The target is the Alpha galactosidase C-terminal beta sandwich domain-containing protein from unclassified Roseateles.

Target sequence: MRLAAPLIAGNDLSKMDAETLRFLTNKDVIAVDQDPLGKQGHRTLKEGDLEVWVRPLSGGEHAVVLFNRGKTPANIKVAWELLQLPVDQKADVKDLWSKKVTKNVSGSYGGKVAPHGVIMVRITPLR

Starting minibinder: VSDREVRRALERFARNGPRKPSPADREAVNLLKLRLVMGLSDDPEVRRELAEAVRGLERAIERAQ

A model of the two together, with the target as the first chain:
Amino acid sequence: MRLAAPLIAGNDLSKMDAETLRFLTNKDVIAVDQDPLGKQGHRTLKEGDLEVWVRPLSGGEHAVVLFNRGKTPANIKVAWELLQLPVDQKADVKDLWSKKVTKNVSGSYGGKVAPHGVIMVRITPLR
Amino acid sequence: VSDREVRRALERFARNGPRKPSPADREAVNLLKLRLVMGLSDDPEVRRELAEAVRGLERAIERAQ
Repeated sequence: MRLAAPLIAGNDLSKMDAETLRFLTNKDVIAVDQDPLGKQGHRTLKEGDLEVWVRPLSGGEHAVVLFNRGKTPANIKVAWELLQLPVDQKADVKDLWSKKVTKNVSGSYGGKVAPHGVIMVRITPLR
Repeated sequence: VSDREVRRALERFARNGPRKPSPADREAVNLLKLRLVMGLSDDPEVRRELAEAVRGLERAIERAQ
């Protein structure tokens, strides 16, 4: 059975959940999924209900997911060490969903993650 | 998150339409997003179907404008 056919054939677009629509049309997420390096990500850190997932991408970039499986908000970060980057390496960080770019980041990146929530970013080393 | 869970999440959104998501619904959606972003699907057919869904949805949005 095709995953997507029921979403298109059986639904009025005006009735589709905004989150589902953003998921299915998100070009930045699709680009990460189809990155030509072809490597899978993996969980590089787990502290209780808090997880960090990292996927190497083409051009020395990384996709990172900060996942809070817990019931309370928590701060989660990825250290450059987990990306095999020097601590002083500058990078731009693009949030895959909000599209916000945080420029000139070094050392680590993170933030407060809602319960059952995620932060998902593409990290691009500068230079 | 397995390919079965990915399929179930997509089918749930297709059947139910808009409704208030539970915490379990939010986690299921985020697990689906995580599997996509991390490239964890072993099934190339699932990946192809998702790409086709994106293109079909983009075309439908264009027609609705």

Every structure here, and every verdict on binding, comes from computation rather than measurement.

Q: The binder's loop residue Gly39 hydrogen-bonds through its backbone to target Gln40. What does Gly39Tyr do?

A: Predicted affinity decreases, and the variant has no reliable pose. The loop may need glycine's flexibility or lack room for a ring.

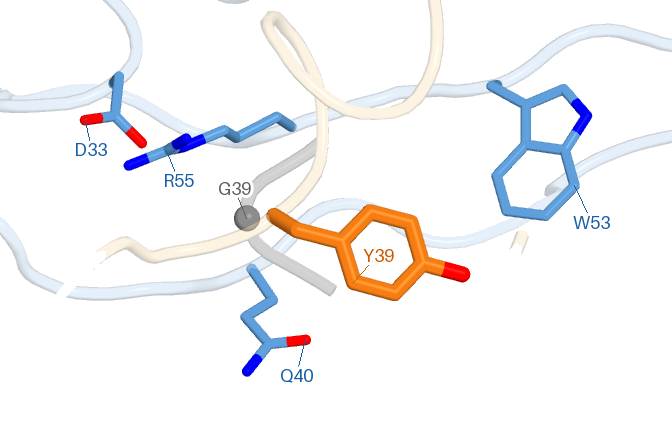
Gly39Tyr near target Asp33, Gln40, Trp53 and Arg55, with the old side chain gray, the new one orange and target residues blue. Dashes in these pictures mark polar contacts in a single prediction; a bond that most other predictions lack is treated as absent in the text.

Q: Val37, in the binder's second helix, packs against target Val29, Val65 and Leu96, and its backbone hydrogen-bonds to Arg55. How does Val37Gln fare?

A: It is a predicted loss, with no dependable placement. A polar amide probably finds few partners among these hydrophobic side chains.

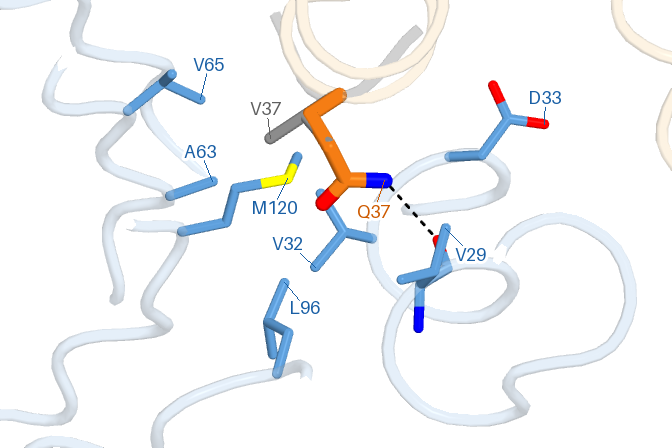
Val37Gln amid target Val29, Val65, Leu96 and Met120.

Q: Leu31, in the same helix, rests on target Phe67. What if Leu31Arg is paired with Gly39Ala, at the glycine bonded to target Gln40?

A: Predicted affinity falls, and the pose becomes uncertain. Charge on a hydrophobic contact or a stiffer loop could each be responsible.

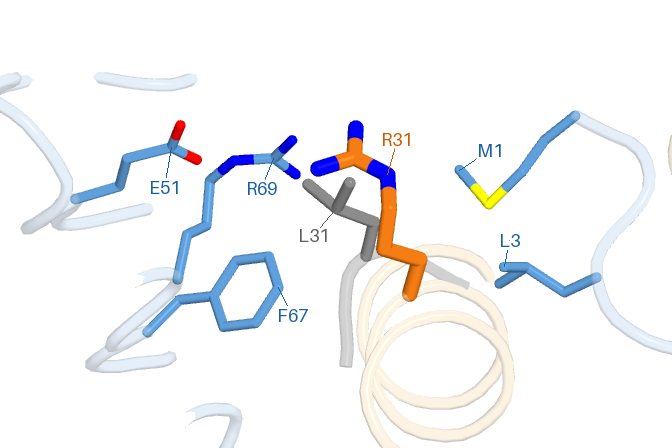
Leu31Arg near target Glu51, Phe67 and Arg69.

Q: Leu10 in the first helix contacts target Leu7, Leu36 in the second meets Phe23, Val29 and Asp33, and Glu49 in the third grazes the target's N-terminus. What comes of Leu10Phe, Leu36Tyr and Glu49Arg?

A: Predicted affinity holds about level, though the binder shifts. Tyr36 keeps leucine's partners, suggesting room for a ring, while Phe10 has no stable contact and Arg49 only brushes target Leu7.

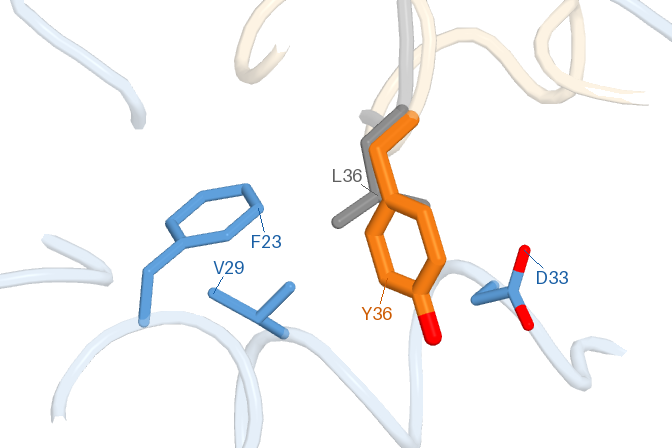
Leu36Tyr with target Phe23, Val29 and Asp33.

Q: Phe13, in the first helix, lies against target Asp17 and Thr20. What about Phe13Met?

A: There is little predicted change. Methionine only skims target Thr20, so the ring's packing apparently contributes little.

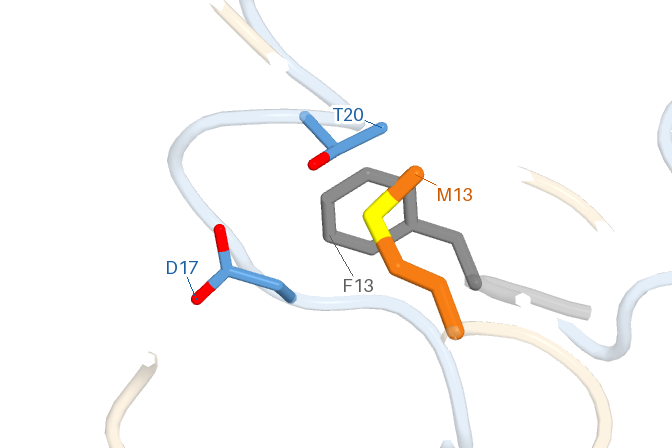
Phe13Met beside target Asp17 and Thr20.

Q: Met38, ending the second helix, packs against target Gly41, Trp53, Val54, Arg55 and Ala63, and shares a backbone hydrogen bond with Gly41. What is the effect of Met38Phe?

A: The result is a predicted loss, without a trustworthy pose. A rigid ring may not fit where a flexible chain does.

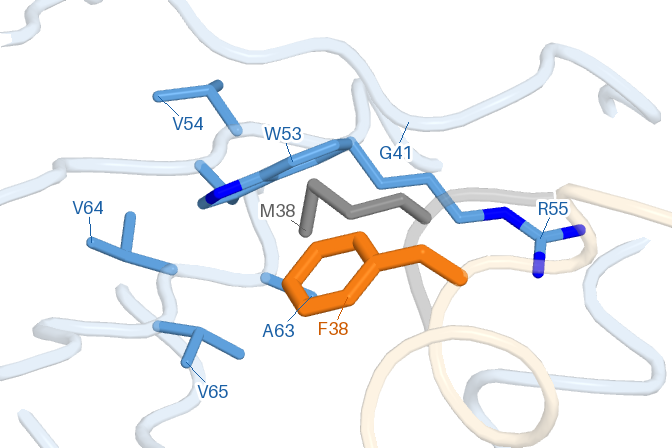
Met38Phe among target Gly41, Trp53, Arg55 and Ala63.

Q: And Met38Leu, in that same pocket beside target Trp53?

A: Predicted affinity again decreases, and no convincing pose emerges. Since both replacements are hydrophobic, the pocket seems to select for methionine's slender, unbranched shape.

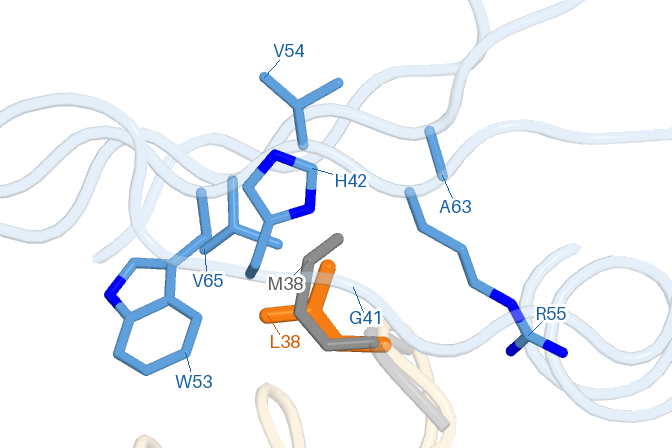
Met38Leu among target Gly41, Trp53, Arg55 and Ala63.

Q: Leu34, in the second helix, sits against target Trp53, Val65 and Phe67. How does Leu34Tyr compare?

A: It brings a predicted loss and leaves the placement unresolved. Either the ring's bulk or its hydroxyl could be the difficulty.

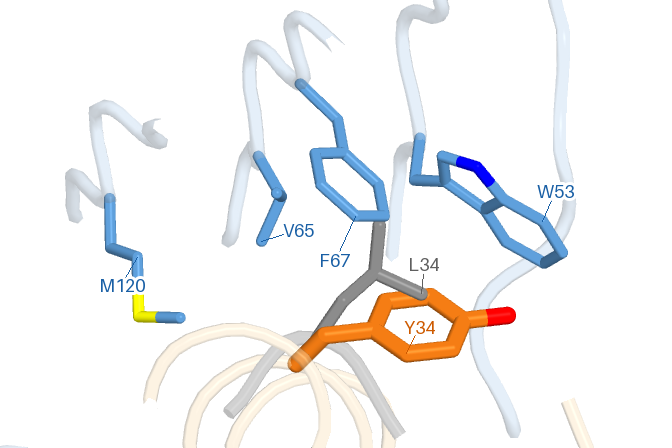
Leu34Tyr with target Trp53, Val65, Phe67 and Met120.

Q: What does Leu34Phe do against those same target residues?

A: Predicted affinity drops, again with no reliable pose. Phenylalanine lacks the hydroxyl, so ring size or shape is the likelier problem in both variants.

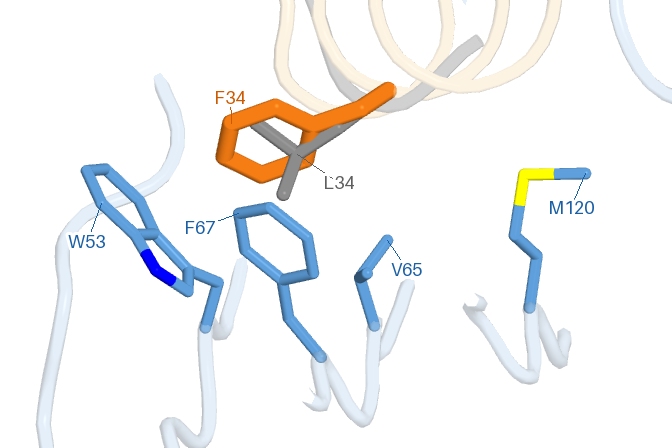
Leu34Phe with target Trp53, Val65, Phe67 and Met120.

Q: Glu49 only skirts target Met1 through Ala4. What follows from Glu49Phe?

A: Predicted affinity is essentially unchanged, and the starting design remains the incumbent. Phe49 finds no lasting partner, and the binder shifts, with its Ala14 and Val54 losing packing. Position 49 seems peripheral in this arrangement.

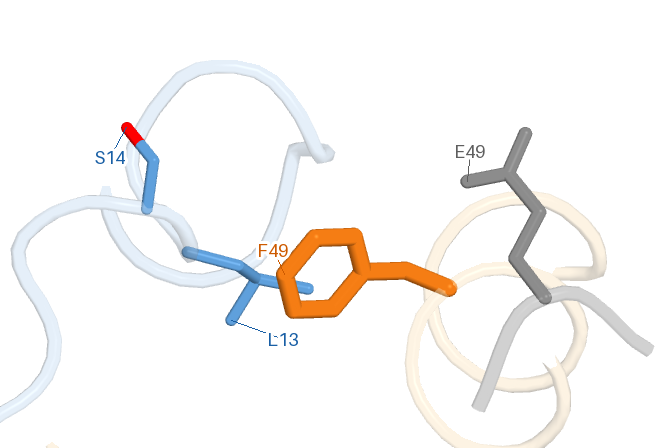
Glu49Phe with target Leu13 and Ser14, the old binder overlaid on the new pose.

Q: Asn16 in the first helix and Val46 in the third make no consistent target contact. What happens with Asn16Met and Val46Asn?

A: A large predicted gain makes this variant the incumbent. Neither new residue contacts the target steadily, but the pose shifts. Binder Arg7 now packs on target Leu24 and forms a salt bridge with Asp33, while binder Lys33 loses target Glu19 and Trp97. The contacts do not explain the gain, and neither mutation can be credited alone.

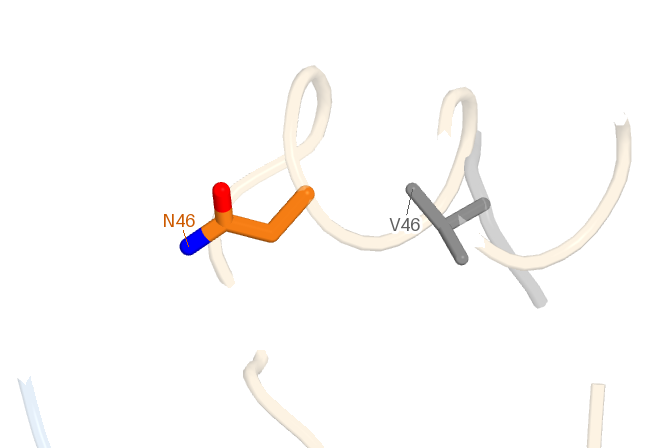
Val46Asn, with the old binder overlaid on the new pose and no target residue close enough to draw.

Q: Binder Lys33, in the second helix, now hydrogen-bonds to target Thr20 and packs on Thr20 and Phe23. Val37 meets target Phe23, Val65 and Met120, and loop residue Ser41 hydrogen-bonds to target Gln40. What do Lys33Leu, Val37Ile and Ser41Tyr do?

A: Predicted affinity decreases sharply, and the binder moves. Leu33 keeps only target Phe23, Ile37 packs on Val29, Val32 and Val65 while retaining its backbone bond to Arg55, and Tyr41 just brushes Asp33 and Gln40. Binder Glu27 also loses packing on target Arg69 and His116. The missing hydrogen bonds may matter, but no mutation is isolated.

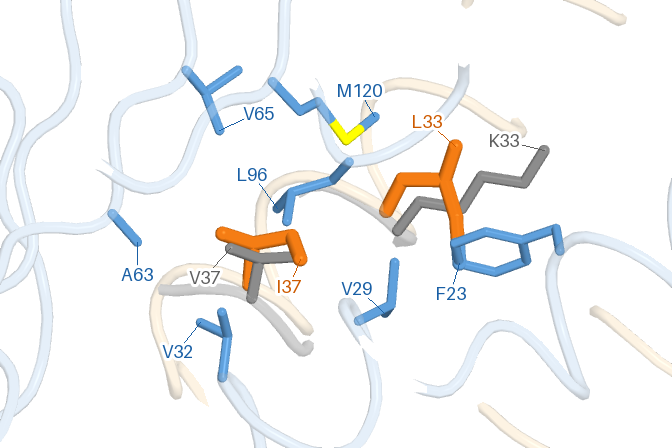
Val37Ile and Lys33Leu near target Phe23, Val29, Val32 and Val65.

Q: Loop residue Leu40 now only grazes target Gln40. How does Leu40Pro fare?

A: Predicted affinity increases, and the mutation joins the incumbent. Proline is just as marginal a contact, but binder Asp42 gains a backbone hydrogen bond to target Gln40, and Val37 trades target Phe23 for Leu96. Proline may hold the loop in a shape that suits its neighbors.

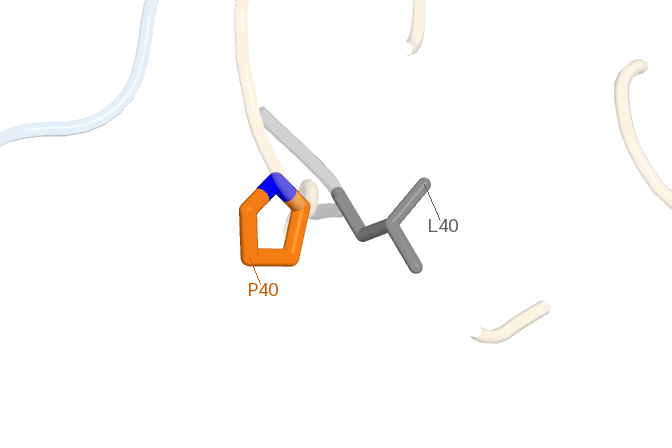
Leu40Pro, with no target residue close enough to draw.

Q: Asn30, in the second helix, hydrogen-bonds to the backbone of target His116 and packs on Val118. Loop residues Arg19 and Pro40 lightly touch the target, the former at Asp12 and Ser14, the latter at Gln40. What of Arg19Leu, Asn30Ile and Pro40Arg?

A: The predicted loss is large, and no credible pose remains. Isoleucine cannot make asparagine's side-chain hydrogen bond, and arginine removes proline's constraint, but their shares are unknown.

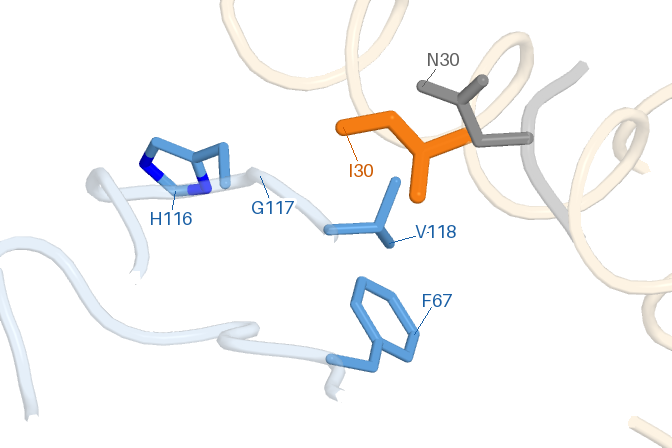
Asn30Ile near target Phe67, His116, Gly117 and Val118.

Q: Arg7, in the first helix, packs on target Leu24 and hydrogen-bonds to its backbone. Arg19 skims target Asp12 and Ser14, and Glu49 now forms a salt bridge with target Arg69. What results from Arg7Asp, Arg19Pro and Glu49Gln?

A: Together they give a predicted loss. Asp7 pairs with target Arg2 instead, Pro19 hardly reaches Ser14, and Gln49 holds Arg69 by a neutral hydrogen bond. Binder Pro23 also leaves target His116. Losing the Leu24 contact or the charge pairing at Arg69 could contribute.

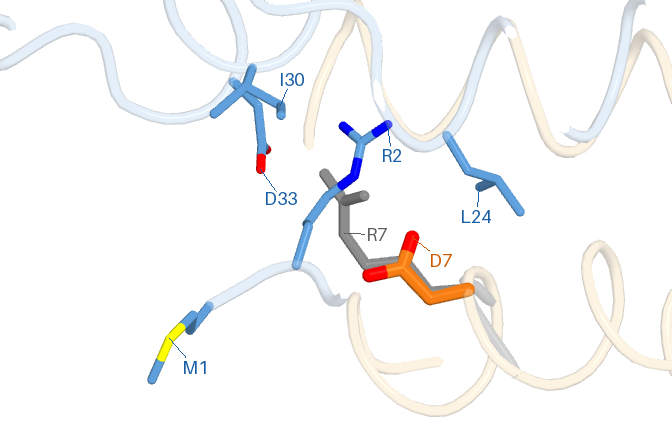
Arg7Asp with target Arg2, Leu24, Ile30 and Asp33.

Q: Pro21, in the binder's first loop, rests on target Met16. What does Pro21Arg change?

A: Predicted affinity stays about the same, so the incumbent stands. Arginine keeps target Met16 and adds a salt bridge to Asp17, while binder Asp43 gains one to target Arg43. Such pairs may earn little if water competes for them.

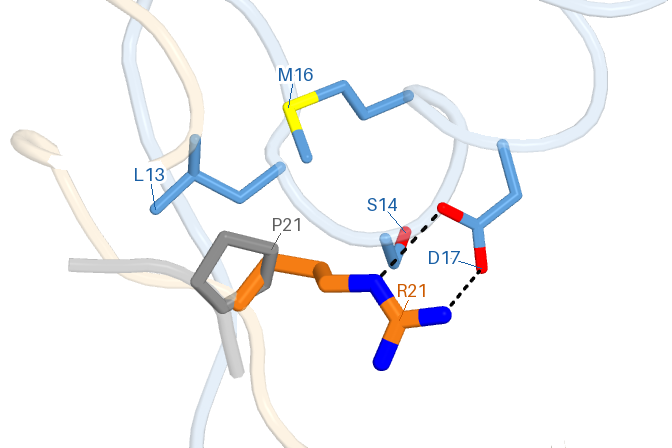
Pro21Arg near target Leu13, Ser14, Met16 and Asp17.

Q: Lys33 contacts target Thr20 and Phe23. In the third helix, Asn46 now packs on target Trp53, and Leu50 has no stable partner. What is the effect of Lys33Arg, Asn46Val and Leu50Tyr?

A: This is a predicted gain, and all three are carried forward. Arg33 keeps the hydrogen bond to target Thr20 and the packing on Phe23, while adding Trp97 and a hydrogen bond to the backbone of target Met16. Val46 packs on target Trp53, Tyr50 grazes it, and Glu49 gains a salt bridge to target Arg43. Arginine's reach and extra hydrogen-bond donors plausibly help, though the mutations are not separated. Valine's return shows that Asn46 is dispensable in this combination.

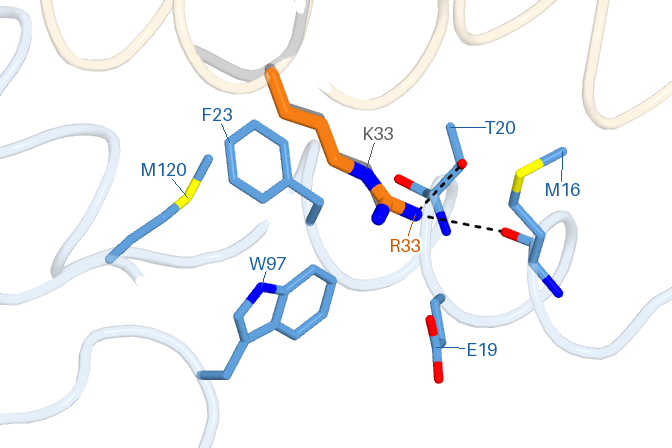
Lys33Arg with target Met16, Thr20, Phe23 and Trp97.

This variant is the best overall, a large predicted gain over the start, with a confidently modelled interface. It carries Asn16Met, Lys33Arg, Leu40Pro and Leu50Tyr.

Final sequence: VSDREVRRALERFARMGPRKPSPADREAVNLLRLRLVMGPSDDPEVRREYAEAVRGLERAIERAQ

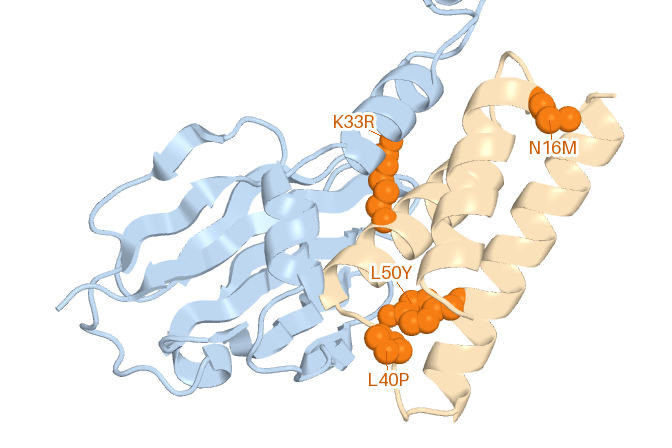
The final complex, with the target pale blue, the binder pale orange and side chains that differ from the start as orange spheres.

Against this target, the predictions favor a second helix with closely fitted hydrophobic side chains: Leu34 against target Trp53, Val65 and Phe67, Val37 against Val65, Leu96 and Met120, and unbranched Met38 in the pocket between Gly41, Trp53 and Ala63. Binder Leu31 and Leu36 flank these, covering target Phe67 and Phe23.

Around that core, the favored design places polar partners: Asn30 at the backbone of target His116, Arg33 at Thr20, Arg7 at Leu24, and Glu27 and Glu49 facing Arg69. Their individual value is less certain, since Glu27 is never mutated and the others change only in combinations in the final pose. The predictions also favor Gly39 followed by Pro40 in the binder's loop, and the best design retains its Met16 despite no steady target contact.

They disfavor aromatic rings at binder position 34, glutamine at 37, phenylalanine or leucine at 38, and tyrosine at 39. Extra salt bridges alone need not raise predicted affinity.